The target was PurS, a subunit of bacterial phosphoribosylformylglycinamidine synthase.

Target sequence: MKAVVKIWLKNGVLDSQGKATYHTIRTMGYSDIVKDIKIDKLINIELNDIDKKTAIVKVDKMCQDMLVNTVIEDYSIDIV

Starting antibody Fv, with each chain numbered sequentially: VH: EVQLVESGGGLVQPGGSLRLSCAASGFTLSNYLMHWVRQAPGKGLEWVASIYAGDGDTSYADSVKGRFTISADTSKNTAYLQMNSLRAEDTAVYYCARGNVPGYYSGSGIGLAYWGQGTLVTVSS VL: DIQMTQSPSSLSASVGDRVTITCRASQSEYIRVAWYQQKPGSAPSLLIYSDDSLQSGVPSRFSGSRSGTDFTLTISSLQPEDFATYYCQQEDYDNRLTFGQGTKVEIK

Here is the predicted structure of the unmutated complex.
Amino acid sequence: MKAVVKIWLKNGVLDSQGKATYHTIRTMGYSDIVKDIKIDKLINIELNDIDKKTAIVKVDKMCQDMLVNTVIEDYSIDIV
Amino acid sequence: EVQLVESGGGLVQPGGSLRLSCAASGFTLSNYLMHWVRQAPGKGLEWVASIYAGDGDTSYADSVKGRFTISADTSKNTAYLQMNSLRAEDTAVYYCARGNVPGYYSGSGIGLAYWGQGTLVTVSS
Amino acid sequence: DIQMTQSPSSLSASVGDRVTITCRASQSEYIRVAWYQQKPGSAPSLLIYSDDSLQSGVPSRFSGSRSGTDFTLTISSLQPEDFATYYCQQEDYDNRLTFGQGTKVEIK
Repeated sequence: MKAVVKIWLKNGVLDSQGKATYHTIRTMGYSDIVKDIKIDKLINIELNDIDKKTAIVKVDKMCQDMLVNTVIEDYSIDIV
Repeated sequence: EVQLVESGGGLVQPGGSLRLSCAASGFTLSNYLMHWVRQAPGKGLEWVASIYAGDGDTSYADSVKGRFTISADTSKNTAYLQMNSLRAEDTAVYYCARGNVPGYYSGSGIGLAYWGQGTLVTVSS
Repeated sequence: DIQMTQSPSSLSASVGDRVTITCRASQSEYIRVAWYQQKPGSAPSLLIYSDDSLQSGVPSRFSGSRSGTDFTLTISSLQPEDFATYYCQQEDYDNRLTFGQGTKVEIK
């Protein structure tokens, strides 16, 4: 089984990488179609076969302990 | 813009059936957990059911399990609540609501950021 | 299911007062709490998610906190538009939701 963790910055937190990327893309001639750029993270985790609730609980623990900076980031978990 | 519009409420006799619809726009319904929450007149909020249309996973409150069925039609971007064997205590305004963030589990984003206007279901003889 | 015991059921307060509403969960593990405001004739609106995170567009006079199984919504300086009913809500890992009974905040 696999867990997919999507991680993004909370509202009001500056996405400096996204803003730098956005600025560069606009100066390259895309300003007529590009309104914004945001950079998010996606983490794929290969898991042993366990029940879905247990997988969510353990992956959420990994997120809180290490994978996510919960002060500045939000996240979601899917089990596929 | 995200919008949720409930419909299908009305007057029904005890033991009857009714199907509620929640038409979603401004987002892809199958990417989000969708919820039904009800409120009896003058009472508080009560969760009824949830669906994640991405994998078809559903959850039900004990008070409605076996009588109500939540479903979704992704081609119409619409969620449904089929209510059977209705009782007087099912009388309420029924809201559909969407989770704050996409995905099956909203780790840091627990909360219902988007609600419809509600539709009234009255179960009375 | 996790029980959410909300208190008080109602309170009267004046504009400018500090208001505190509490929810107690029947267990502390594997839960996060959201807070909602509801005005008569309207759907609830989200104020606080994940115990203490302010929803976009919500005034900073609203704050949430957690101590063990006790969850608190605080309005630091009550405004005329804050007279409403407030609900706490939890979601467990099975995506089952539980709401508190509600707190009606009345002007006096």

All structures and binding effects described here were predicted by computation, and none was measured.

The first design carried light D94F in CDR-L3, where the aspartate had rested against target Lys53 and formed a salt bridge with it. Predicted binding was essentially unchanged. Phenylalanine kept the packing but could not pair with the charge, suggesting that the salt bridge added little net benefit, as is common near solvent. The starting sequence remained the working design.

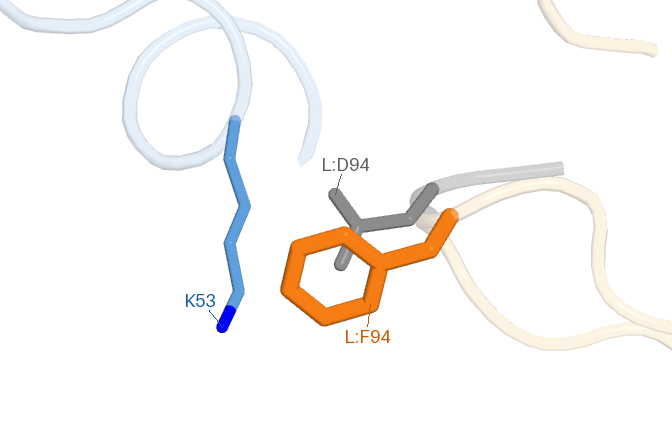
Light D94F beside target Lys53, with the old side chain in gray, the new one in orange and target residues in blue. Throughout, dashed lines are the polar contacts of just the one model drawn; the description keeps to bonds found in a majority of the models.

Heavy S108I replaced a CDR-H3 serine that had lain against target Asp74 and Tyr75, hydrogen bonding to the former and to the backbone of the latter. Predicted binding held about level, and the substitution was not kept. Isoleucine made no lasting contact, and heavy Tyr52 and Gly107 lost hydrogen bonds. New contacts from light Arg32 to target Gln64 and from light Tyr49 to target Lys10 and Asp74 may have compensated.

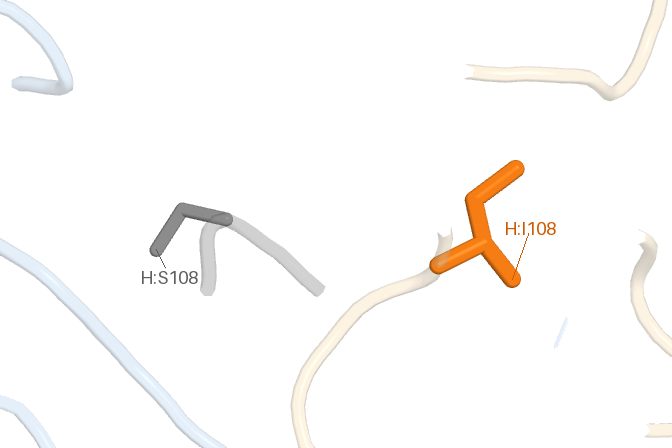
Heavy S108I, with the old binder laid onto the new pose and no target residue close enough to draw.

In CDR-H2, heavy D57G removed an aspartate that had only grazed target Lys52. This made no appreciable difference to predicted binding, so the working design stood. Glycine had no steady contact with the target, and the aspartate had probably been too peripheral to matter.

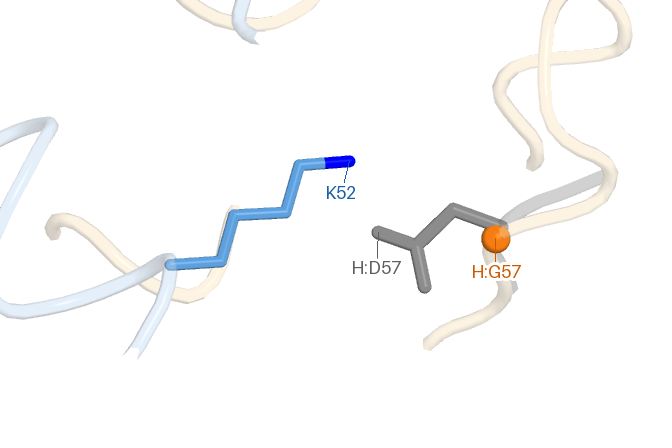
Heavy D57G near target Lys52.

Heavy Y104K changed a CDR-H3 tyrosine that had packed against target Lys52, Ile56 and Asp78, with a hydrogen bond from its backbone to Asp78. Binding was predicted to stay about the same, and tyrosine was retained. Lysine found no stable partner, and the salt bridge from heavy Asp55 to target Lys52 also disappeared, while heavy Pro102 gained packing on target Trp8. A residue with extensive contacts could evidently be replaced at little predicted cost.

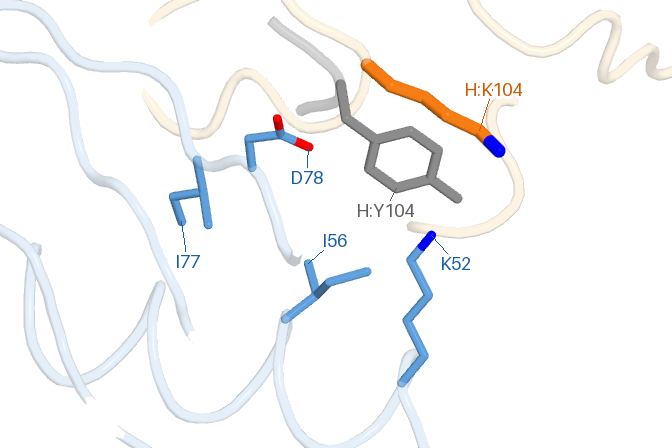
Heavy Y104K among target Lys52, Ile56, Ile77 and Asp78.

The next design paired heavy D55V with heavy Y104L, replacing both the CDR-H2 aspartate that bridged to target Lys52 and the tyrosine that lay across Lys52, Ile56 and Asp78. Again predicted binding hardly moved, and neither substitution was adopted. The modelled pose was too uncertain to show what the two aliphatic side chains did.

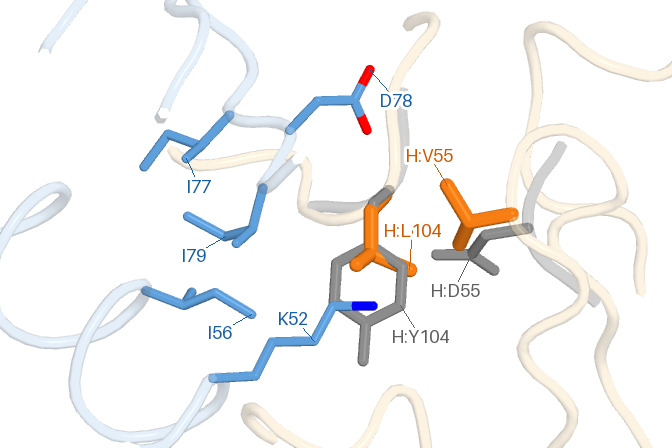
Heavy D55V and Y104L with target Lys52, Ile56, Ile77, Asp78 and Ile79.

Heavy L33W and heavy Y105F were then made together. Leu33, in CDR-H1, had no steady target contact. Tyr105, in CDR-H3, had packed against target Ile56, Asp60 and Ile77 and shared a backbone hydrogen bond with Ile77. The pair was predicted to boost binding greatly, and this became the working design.

Phe105 preserved the tyrosine's contacts, and Trp33 did not engage the target either. Elsewhere some contacts were lost, including the hydrogen bond from heavy Tyr52 to target Asp78, so the contacts did not explain the gain. A ring without a hydroxyl may have suited the two isoleucines, and tryptophan may have braced the neighbouring loops, but this design could not separate the two effects.

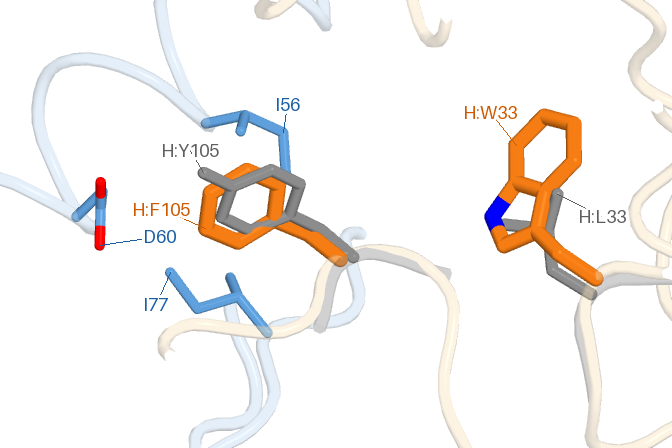
Heavy L33W and Y105F, with target Ile56, Asp60 and Ile77.

Light S53R altered a CDR-L2 serine that had hydrogen bonded to target Lys10. Predicted binding was stronger, and the arginine joined the working design. It formed a salt bridge with target Asp74 and packed along Lys10, while heavy Tyr52 regained its bond to Asp78. Reaching the aspartate with a long, positive side chain apparently outweighed the cost of approaching the lysine's like charge.

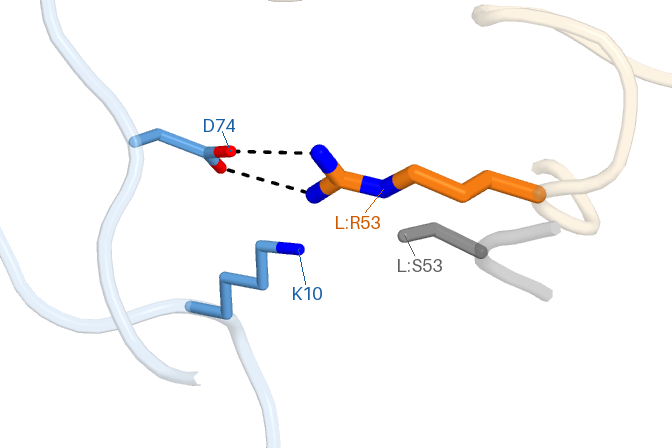
Light S53R with target Lys10 and Asp74.

Heavy G103E was combined with light R53K. The CDR-H3 glycine had just brushed target Ser76 and Asp78, while the arginine had bridged to Asp74 alongside Lys10. Predicted binding was far weaker, and both substitutions were dropped. No reliable pose emerged. Glutamate might have repelled Asp78 or strained the loop, and lysine might have paired less well with Asp74, but the loss could not be assigned to either.

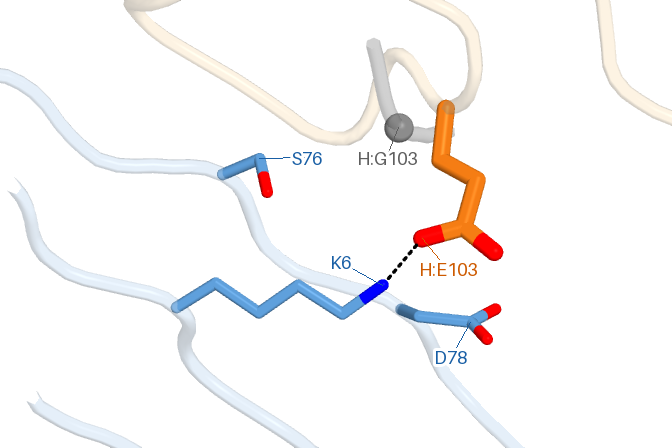
Heavy G103E with target Lys6, Ser76 and Asp78.

Heavy V101T put a hydroxyl in place of a methyl group on a CDR-H3 residue that, in the working design, made only glancing contact with target Trp8. The substitution was predicted to boost binding and was carried forward. Threonine touched Trp8 just as lightly, leaving no new contact to account for the gain. A more polar residue of similar shape may have suited the loop's own surroundings.

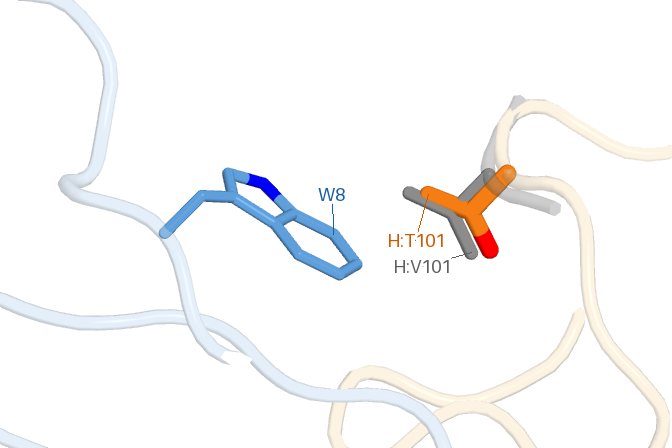
Heavy V101T beside target Trp8.

Further along CDR-H3, heavy G107S added a side chain to a glycine whose backbone had hydrogen bonded to that of target Tyr75. This was predicted to diminish binding, so glycine stayed. Serine kept the backbone bond and added contacts with Asp74 and Tyr75, and light Asn95 gained a bond to target Lys53. However, heavy Tyr52 lost its bond to Asp78 and light Asp94 parted from Lys53. Accommodating the side chain may have shifted the wider interface unfavourably.

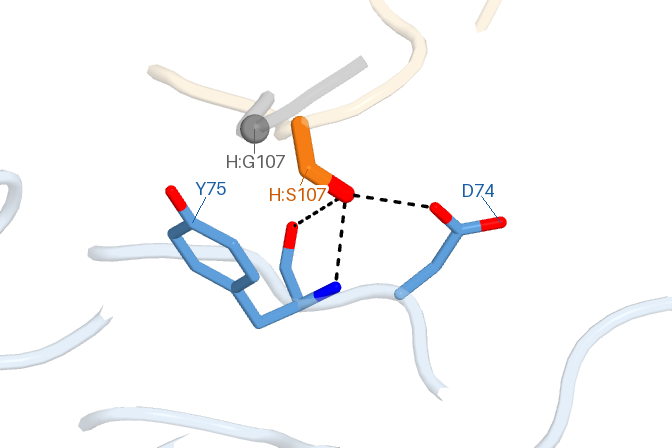
Heavy G107S with target Asp74 and Tyr75.

Heavy Y52G removed the CDR-H2 tyrosine side chain that had hydrogen bonded to target Asp78. Predicted binding became much weaker, and the design, which had no dependable pose, was set aside. Earlier designs had lost that hydrogen bond without an overall penalty, so the likelier cause was the loss of the ring's bulk or the flexibility introduced by glycine.

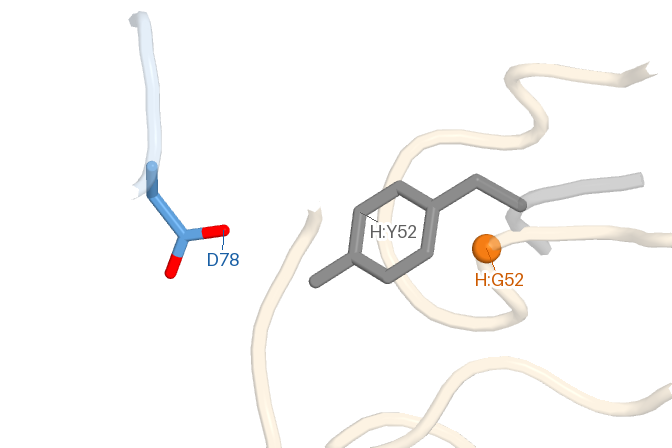
Heavy Y52G near target Asp78.

With light R53N, a shorter, neutral amide replaced the arginine that had lain along target Lys10 and paired with Asp74. Predicted binding was weaker, and the working design kept arginine. Asparagine hydrogen bonded to Lys10, as serine had, but offered no salt bridge. Both small polar residues thus fared worse than arginine, supporting the idea that charge pairing with Asp74 was worth more than a bond to Lys10.

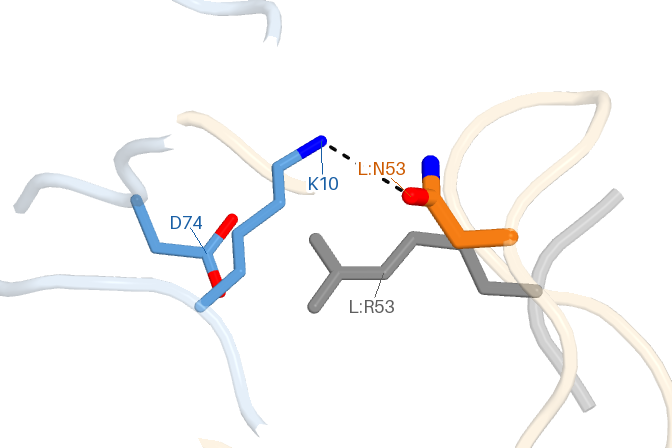
Light R53N with target Lys10 and Asp74.

Light N95P changed a CDR-L3 asparagine that had no consistent contact with the target. The effect on predicted binding was negligible, and the substitution was not taken up. Proline also stayed clear of the target, and the loop seemed to tolerate its more rigid backbone.

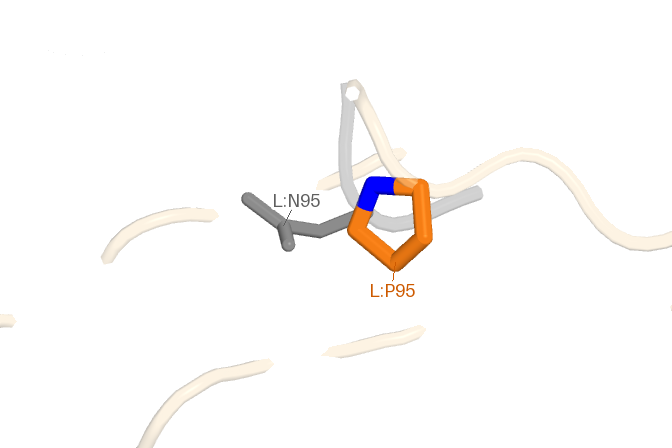
Light N95P, with no target residue close enough to draw.

Light Y49H affected a framework tyrosine that had bonded to target Asp74 at the start but had no steady target contact in the working design. Histidine was predicted to diminish binding and was not retained. It made no stable contact either, and heavy Ser108 actually gained contacts with Asp74, so the interface offered no direct explanation. The larger tyrosine may have helped support the nearby loops.

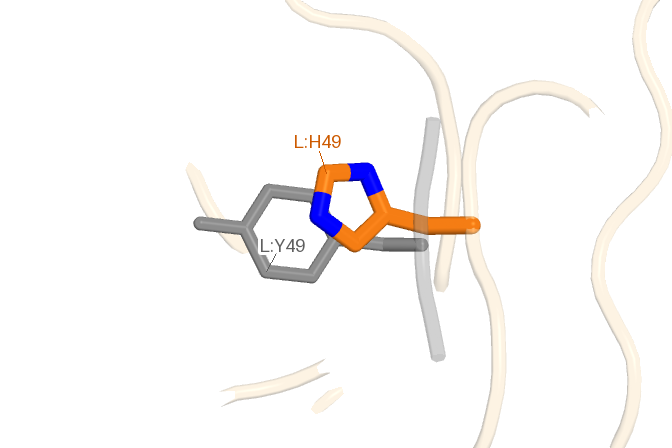
Light Y49H, with no target residue near enough to be shown.

Heavy F105L exchanged the aromatic ring that had rested on target Ile56, Asp60 and Ile77 for a branched aliphatic side chain. Predicted binding came out weaker, leaving the working design as it was. Leucine touched the same residues and kept the backbone bond to Ile77. Being smaller and not flat, it probably covered the patch less completely.

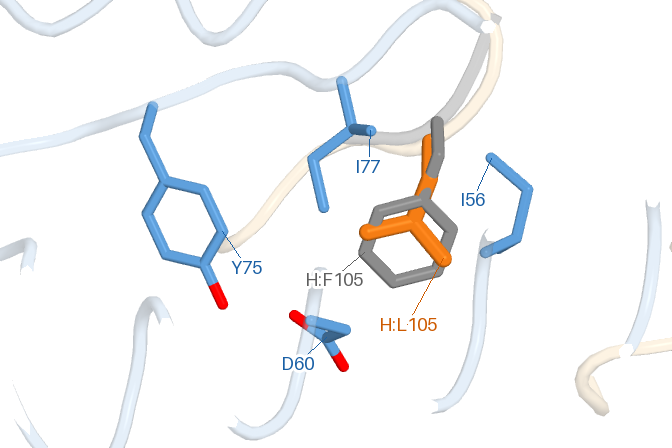
Heavy F105L among target Ile56, Asp60, Tyr75 and Ile77.

Heavy F105Y restored the original hydroxyl to that same ring, which had been packing on target Ile56, Asp60 and Ile77. The reversion was predicted to diminish binding, and phenylalanine was kept. Tyrosine retained the packing and backbone bond and even added a hydrogen bond to Asp60, which may not have repaid the cost of stripping water from the hydroxyl. This comparison isolated a benefit of phenylalanine, suggesting that Y105F had supplied at least part of the earlier joint gain. The contribution of L33W remained unknown.

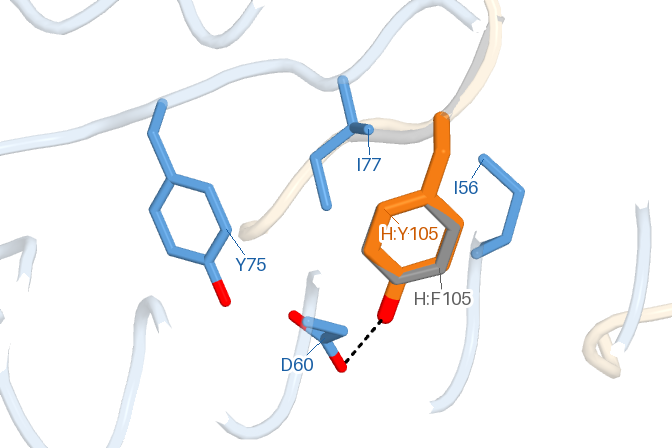
Heavy F105Y among target Ile56, Asp60, Tyr75 and Ile77.

The best design overall carried heavy L33W, V101T and Y105F together with light S53R. Its predicted binding was far stronger than that of the starting antibody, and its interface was modelled with moderate confidence.

Final sequence: VH: EVQLVESGGGLVQPGGSLRLSCAASGFTLSNYWMHWVRQAPGKGLEWVASIYAGDGDTSYADSVKGRFTISADTSKNTAYLQMNSLRAEDTAVYYCARGNTPGYFSGSGIGLAYWGQGTLVTVSS VL: DIQMTQSPSSLSASVGDRVTITCRASQSEYIRVAWYQQKPGSAPSLLIYSDDRLQSGVPSRFSGSRSGTDFTLTISSLQPEDFATYYCQQEDYDNRLTFGQGTKVEIK

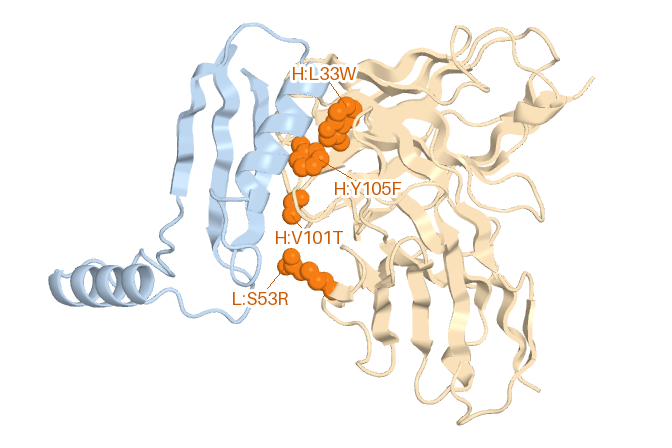
The whole final complex, with the target in pale blue, the binder in pale orange and the side chains that differ from the start as orange spheres.

Taken together, the predictions favoured a binder whose CDR-H3 backbone paired with the target strand at Tyr75 and Ile77, with phenylalanine at heavy 105 covering Ile56, Asp60 and Ile77. They also favoured arginine at light 53 to reach target Asp74, tyrosine at heavy 52 near target Asp78, glycine at heavy 107 and threonine at heavy 101. Tyrosine was preferred at light 49 despite its lack of steady contact, and heavy Trp33 came as part of a beneficial pair. Light Tyr93 lay against target Ile56, Val57 and Asp60 but was never varied. Heavy Tyr104 and the salt bridges from heavy Asp55 and light Asp94 to target Lys52 and Lys53 were present but appeared replaceable.

The predictions argued against leucine or tyrosine at heavy 105, small neutral residues at light 53, serine at heavy 107, glycine at heavy 52, histidine at light 49, and heavy Glu103 combined with light Lys53. On this surface, added hydrogen bonds were a poor guide to predicted binding, and side-chain fit and a well-placed charge appeared to matter more.